The starting design was a 71-residue minibinder directed against an MPN domain-containing protein from Nitrospinota. The target sequence used here may represent only one domain of that protein.

Target: MLNKEALEKIYSHAIQEYPDECCGIVTGDGMGITIVHKCTNIQNELHEKDPERYVRDARTAYHIDPKEMLNIFKDAEKKGLKVIAFYHSHPDHAAYFSQEDVDLAMFGDEPSYPDAEYIVVSLSNGKADEAASFKWDEAKKCFHKRLII

Starting design: GQAKKFSLFLFNKFVKAYEKSPKPRELLEKVRSVAKEAKEFIAKEAPTSREVKQAISMFEVFIEDIEKKLQ

Structure prediction before any mutation:
Amino acid sequence: MLNKEALEKIYSHAIQEYPDECCGIVTGDGMGITIVHKCTNIQNELHEKDPERYVRDARTAYHIDPKEMLNIFKDAEKKGLKVIAFYHSHPDHAAYFSQEDVDLAMFGDEPSYPDAEYIVVSLSNGKADEAASFKWDEAKKCFHKRLII
Amino acid sequence: GQAKKFSLFLFNKFVKAYEKSPKPRELLEKVRSVAKEAKEFIAKEAPTSREVKQAISMFEVFIEDIEKKLQ
């Protein structure tokens, strides 16, 4: 579960990147160690280099830098930590979990990280507005929204 | 299909297994080959989706990392 310090880092990151989406990964041990990894959203770079393949820019999409992601996974393994959350922001849109977000979190009909939280932070005019946690509900076969407020 | 069996979760388990132990050259070469096949397979199945694009980019970086170890 994310603590207050981790959530404050996520909000700060979202504000810093506004009006672009921010993204990141949280690792931890489930006992008190929690590390917020602020990731680079490379969507603008991809959009500029290949606009036919990457149609949207970073205001409405994100792509986590794969070198950072690999290094985060390697570091977590070295420290005996696991991925406990993914996060991103929605500049000037509500904190919803889109079908694209669901598709990114899924491998076929099963979640890729069944125990992880997916945190979405909404911003309005560059200020934090709302935030929600989405977690897989195995019984209902869907993501369950919980307001963080 | 079988394309849906490859994901960032399976990729992460794959990385965990190979980062924990010393790797002989032959194992690294096999891992690289399997990773290339997985990347090509998911690219054929759903080339336009955002989740496939993220997974492809992760496989590309992983393959590059292995190739550096094989130098």
């Amino acid at each position: 579960m994310l603590n207050k310090e981790a959530l404050e880092k996520i909000y700060s990151h979202a504000i810093q990147e506004y009006p672009d989406e921010c993204c990141g990964i949280v690792t931890g041990d489930g006992m008190g160690i929690t590390i917020v990894h602020k990731c680079t959203n490379i969507q603008n770079e991809l959009h500029e280099k290949d606009p036919e393949r990457y149609v949207r820019d970073a205001r409405t999409a994100y792509h986590i830098d794969p070198k950072e992601m690999l290094n985060i996974f390697k570091d977590a393994e070295k420290k005996g930590l696991k991925v406990i959350a993914f996060y991103h922001s929605h500049p000037d849109h509500a904190a919803y979990f889109s079908q694209e977000d669901v598709d990114l979190a899924m491998f076929g009909d099963e979640p890729s990280y069944p125990d992880a939280e997916y945190i979405v932070v909404s911003l309005s005019n560059g200020k934090a507005d709302e935030a929600a946690s989405f977690k897989w509900d195995e019984a209902k076969k869907c993501f369950h929204k919980r307001l963080i407020i | 299909g079988q394309a849906k069996k490859f994901s960032l979760f399976l990729f992460n388990k794959f990385v965990k297994a190979y980062e924990k132990s010393p790797k002989p050259r032959e194992l690294l070469e096999k891992v690289r080959s399997v990773a290339k096949e997985a990347k090509e397979f998911i690219a054929k199945e759903a080339p336009t989706s955002r989740e496939v694009k993220q997974a492809i980019s992760m496989f590309e970086v992983f393959i590059e990392d292995i190739e550096k170890k094989l130098q």

All structures and effects on binding described here were computed, and none was measured experimentally.

The binder met the target mainly through its first and third helices. On helix 1, F11, N12 and V15 lay against target L70 and F73, while E19 and K20 formed salt bridges with target K74 and E77, respectively. On helix 3, Q54 and S57 hydrogen-bonded to the target's H63–I64 segment, and M58 and V61 covered a largely nonpolar patch around target P66 and L70. Near the binder's N terminus, S7, F9 and L10 rested on the target loop bearing F107 and S112.

Each trial was built on, and compared with, the best design up to that point, termed the parent. All substitutions were in the binder.

## Trial 1: K4R and F62Y

Together, K4R and F62Y were predicted to impair binding, and the parent was kept. Binder K4, in the N-terminal loop, had made no persistent contact, and F62 on helix 3 had only grazed target L70. The variant could not be placed reliably on the target, so contacts did not explain the loss, and neither substitution could be singled out.

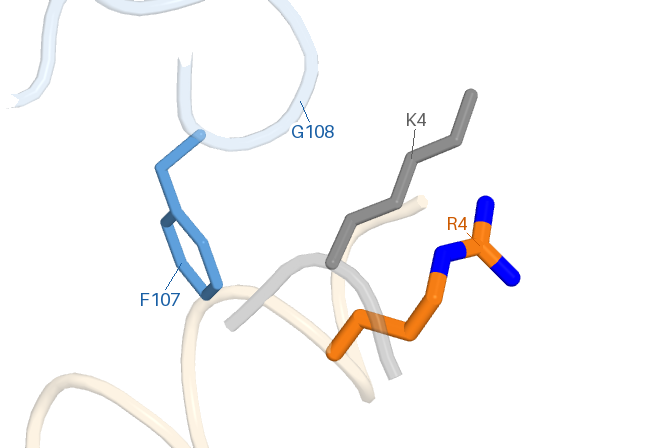
K4R overlaid on the parent's pose near target F107 and G108, with the old side chain in gray, the new one in orange and target residues in blue. Here and below, any dashes link polar atoms that lie close in one sampled model; some don't hold up in repeat predictions, and the text doesn't count them.

## Trial 2: F9G

F9G gave a better predicted binder, which became the parent. The phenylalanine on helix 1 had rested against target S112, which glycine scarcely reached. Elsewhere, binder L8 and F11 gained contacts with target L104 and F73, respectively, and N12 gained a hydrogen bond to target Y113, although V15 left target L70 and E19 left target K74. Removing a bulky ring beside a small polar residue may have let the helix settle more favorably.

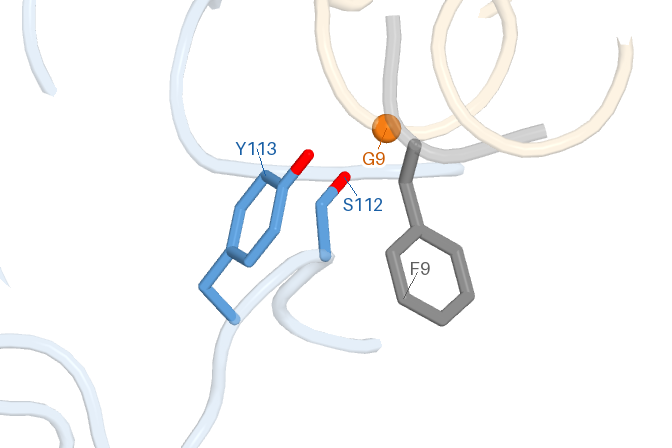
F9G with target S112 and Y113.

## Trial 3: K69Y

The K69Y variant ranked far worse and was discarded. Binder K69 on helix 3 had sat near the similarly charged target K74. Tyrosine would remove that apparent repulsion, yet no dependable binding arrangement emerged, leaving the cause unresolved.

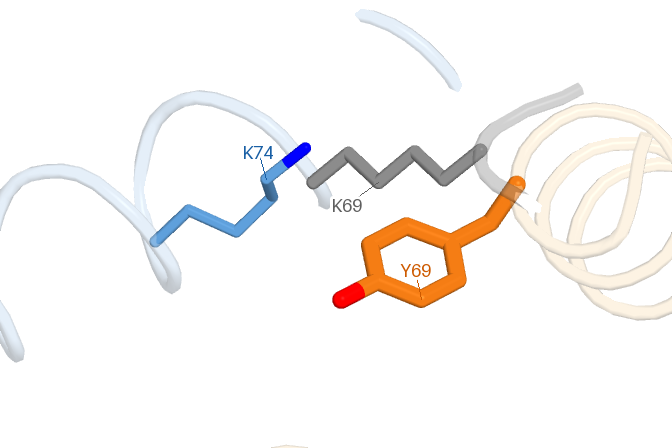
K69Y overlaid on the parent's pose beside target K74.

## Trial 4: Q54N

Q54N was predicted to be severely damaging and was not retained. From helix 3, the glutamine had lain against target H63 and I64 and hydrogen-bonded to the I64 backbone. Asparagine keeps the amide but is one methylene shorter, so it plausibly could not span that distance. The variant's position on the target was too uncertain to confirm this.

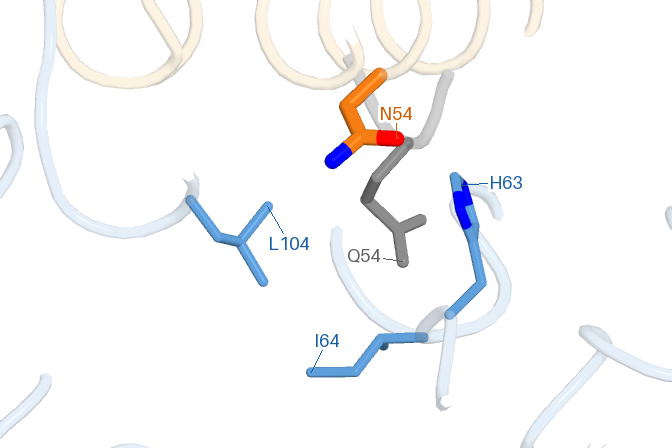
Q54N with target H63, I64 and L104.

## Trial 5: S7E

S7E produced a poorer predicted binder, leaving the parent unchanged. In the binder's N-terminal loop, serine had brushed target L104, M106, F107 and S112, whereas glutamate lightly touched target D103, M106 and F107. Among other shifts, binder N12 lost its hydrogen bond to target Y113. Bringing a larger, acidic side chain near target D103 may have been unfavorable.

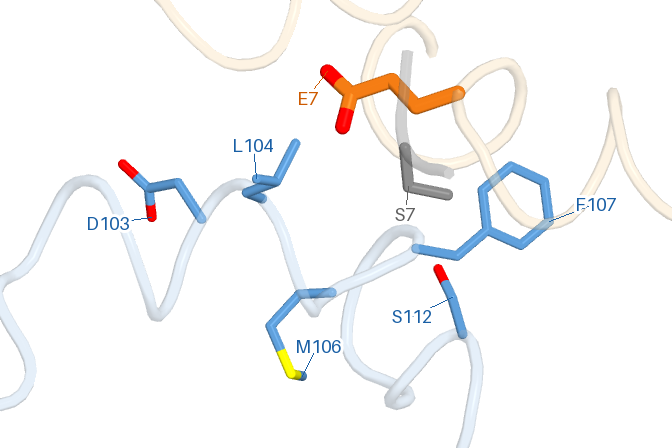
S7E with target D103, L104, M106, F107 and S112.

## Trial 6: S7M

At the same position, S7M was predicted to impair binding greatly and was set aside. No reliable complex was obtained for comparison with serine's light contacts. Because methionine is neutral, charge alone could not account for both results at this site, which may instead favor a small side chain.

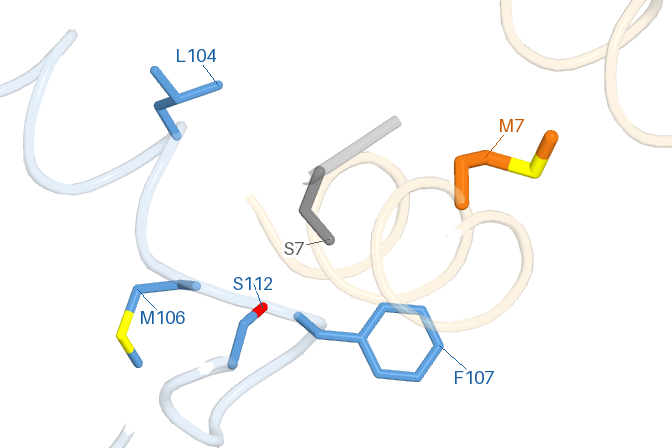
S7M overlaid on the parent's pose with target L104, M106, F107 and S112.

## Trial 7: E51K

With E51K the design ranked far better, and this variant became the parent. The glutamate on helix 3 had contacted target L104 while lying against two acidic target residues, E100 and D103. Lysine kept the D103 and L104 contacts and hydrogen-bonded to the backbone of target M106. Binder Q54 also gained a hydrogen bond to target H63, while some helix 1 contacts lapsed. Relief of charge repulsion, together with a donor for the target backbone, probably outweighed those losses.

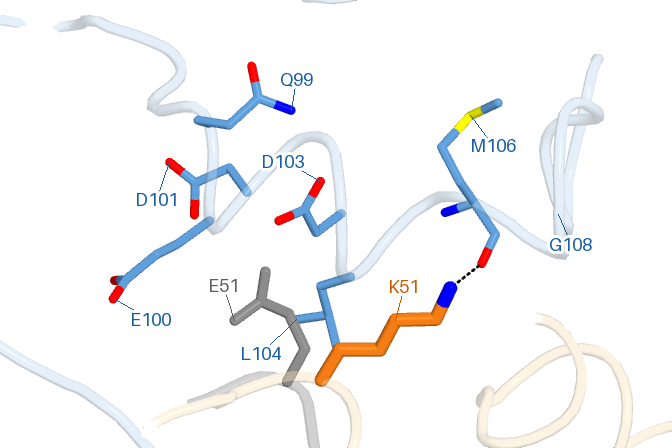
E51K with target E100, D103, L104, M106 and neighboring residues.

## Trial 8: K5Y

K5Y yielded a much poorer predicted binder and was dropped. The lysine in the binder's N-terminal loop had only skimmed target F107, whereas tyrosine lay against both F107 and G108. However, binder K4 lost target G108, K13 lost target F107, and the G9 backbone lost a hydrogen bond to target S112. The ring seemed to gain its contacts at the expense of the existing fit to this loop.

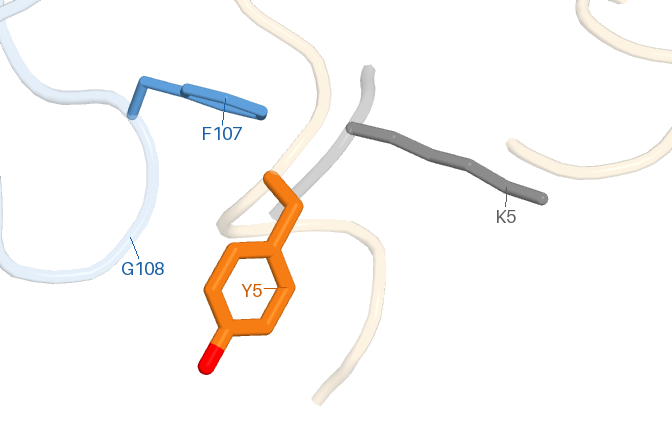
K5Y with target F107 and G108.

## Trial 9: N12Y

N12Y was predicted to be damaging, so the parent stood. Tyrosine at this helix 1 position preserved asparagine's contact with target F73 and added a hydrogen bond to target E77. These contacts looked favorable and did not explain the result.

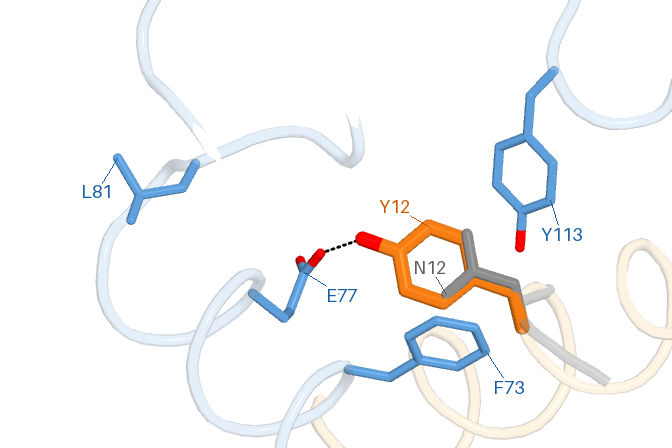
N12Y with target F73, E77, L81 and Y113.

## Trial 10: K5R

The K5R variant ranked about level with the parent and was not carried forward. Arginine, like lysine, made only glancing contact with target F107, consistent with a flexible, positively charged side chain leaving this edge of the interface undisturbed.

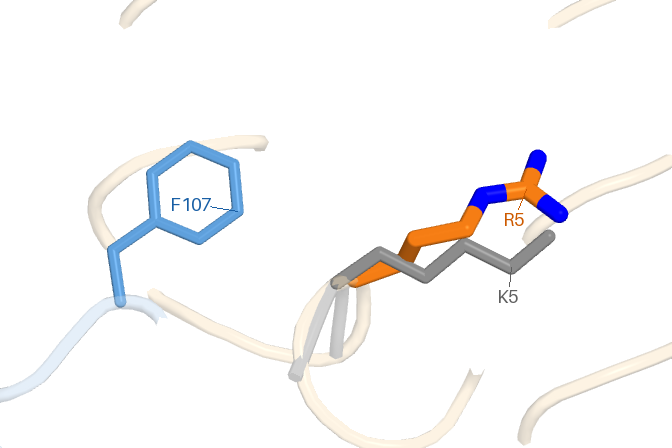
K5R with target F107.

## Trial 11: E19M

E19M was predicted to improve binding and was incorporated into the parent. By this stage the glutamate on helix 1 lay against target E77, another acid. Methionine contacted both target K74 and E77, while binder N12 regained its hydrogen bond to target Y113 and Q54 gained contact with target I64. A neutral, flexible side chain probably suited the aliphatic portions of K74 and E77 without placing two carboxylates together.

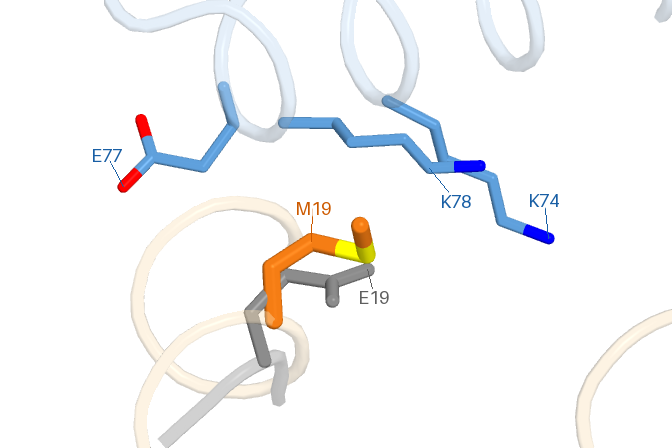
E19M with target K74, E77 and K78.

## Trial 12: V15F and K53Q

The combination of V15F and K53Q was predicted to be advantageous, and both passed into the parent. On helix 1, valine had touched target F73 and K74, and phenylalanine extended that coverage to L70 and E77. On helix 3, glutamine kept lysine's hydrogen bond to the target R53 backbone and its contact with target Y54, but no longer lay against R53. Binder K16 also gained a salt bridge to target E77. Either fuller coverage of the target helix or removal of a positive charge near R53 could have helped, but the trial did not separate them.

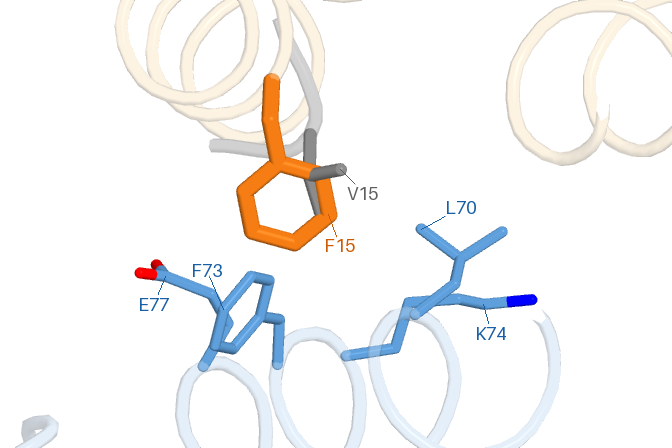
V15F with target L70, F73, K74 and E77.

## Trial 13: F15G

F15G ranked worse, and phenylalanine was retained. Glycine maintained none of the ring's contacts with target L70, F73, K74 and E77, and binder K16 lost its salt bridge to E77. This supported a role for side-chain bulk at position 15, without establishing how much phenylalanine offered over valine.

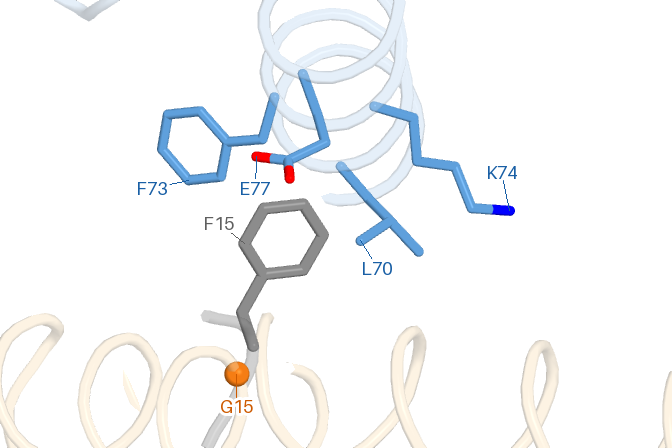
F15G with target L70, F73, K74 and E77.

## Trial 14: K16E

The charge reversal K16E was predicted to be tolerated, with essentially no change, and the parent was kept. Lysine on helix 1 had formed a salt bridge with target E77, whereas glutamate found no lasting partner. The ion pair apparently contributed little, as is common where water competes for surface charges.

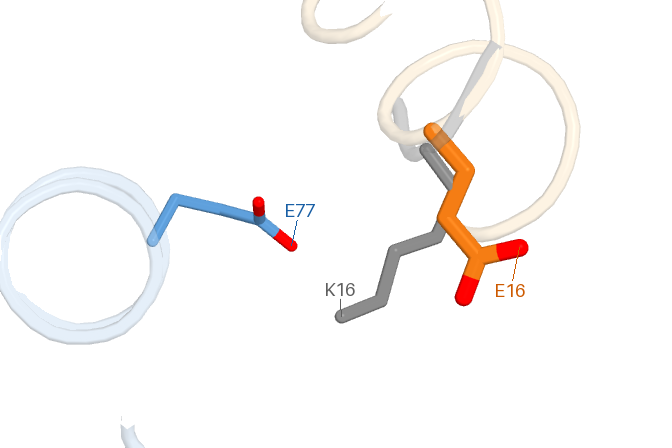
K16E with target E77.

## Trial 15: F11R and N12H

Introducing F11R with N12H gave a far poorer predicted binder, and neither was adopted. On helix 1, F11 had lain against target F73, but arginine only grazed target L104. Histidine kept asparagine's contact with target Y113 and added a hydrogen bond to it. On helix 3, K51 and Q54 lost their hydrogen bonds to target M106 and H63, respectively. Replacing an aromatic contact with a charge was a plausible cause, although neither substitution was tested alone.

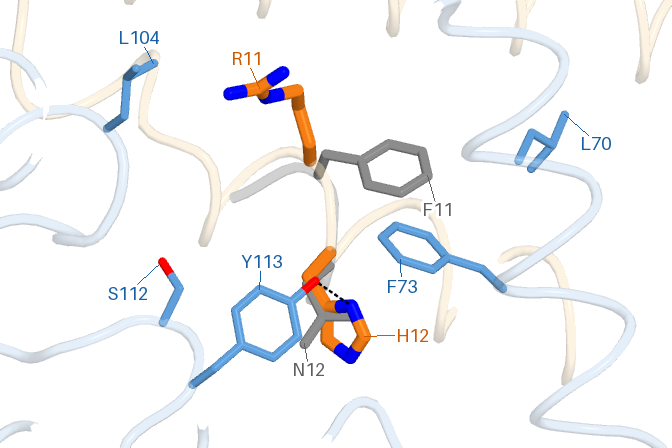
F11R and N12H with target L70, F73, L104, S112 and Y113.

## Trial 16: K51Q

K51Q left predicted binding about the same, and lysine stayed in place. Glutamine preserved the contacts with target D103 and L104 and hydrogen-bonded to the backbones of target D103 and M106. Since a neutral donor served equally well, the earlier benefit of E51K probably came from removing the acid and bonding to the backbone, with little need for a positive charge.

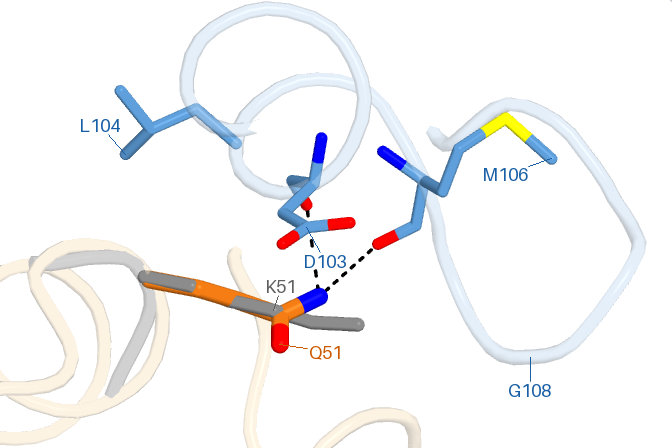
K51Q with target D103, L104, M106 and G108.

## Final design

The best design overall was the variant from trial 12. It carried F9G, V15F, E19M, E51K and K53Q, ranked far better than the starting design, and had a confidently predicted interface.

Final sequence: GQAKKFSLGLFNKFFKAYMKSPKPRELLEKVRSVAKEAKEFIAKEAPTSRKVQQAISMFEVFIEDIEKKLQ

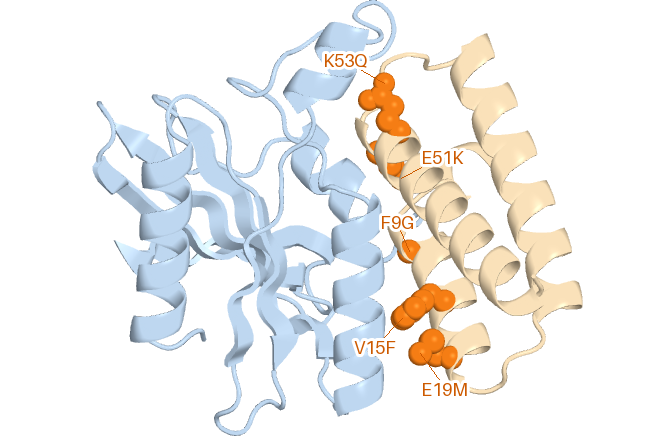
The final complex, with the target in pale blue, the binder in pale orange and side chains that differ from the start as orange spheres.

## What the predictions favored

Along the target helix spanning P66 to E77, the predictions favored nonpolar coverage, supplied by aromatic side chains at binder positions 11 and 15 and by methionine in place of glutamate at 19. Binder M58 and V61 covered the adjoining surface in both the starting and final designs, although neither was varied. The salt bridge from binder K16 appeared dispensable.

The polar part of the interface favored hydrogen-bond donors long enough to reach the target backbone: glutamine at binder position 54 for target I64, and lysine or glutamine at 51 for target M106. Beside the target loop from M106 to S112, small residues were preferred at binder positions 7 and 9, with lysine or arginine at 5.

The predictions argued against acidic side chains near target E100 and D103, a shorter amide at binder position 54, loss of the side chain at 15, tyrosine at 5, 12 or 69, and the paired substitutions K4R/F62Y and F11R/N12H. Extra contacts from a single side chain did not reliably improve predicted binding and had to be judged alongside the fit of the rest of the interface.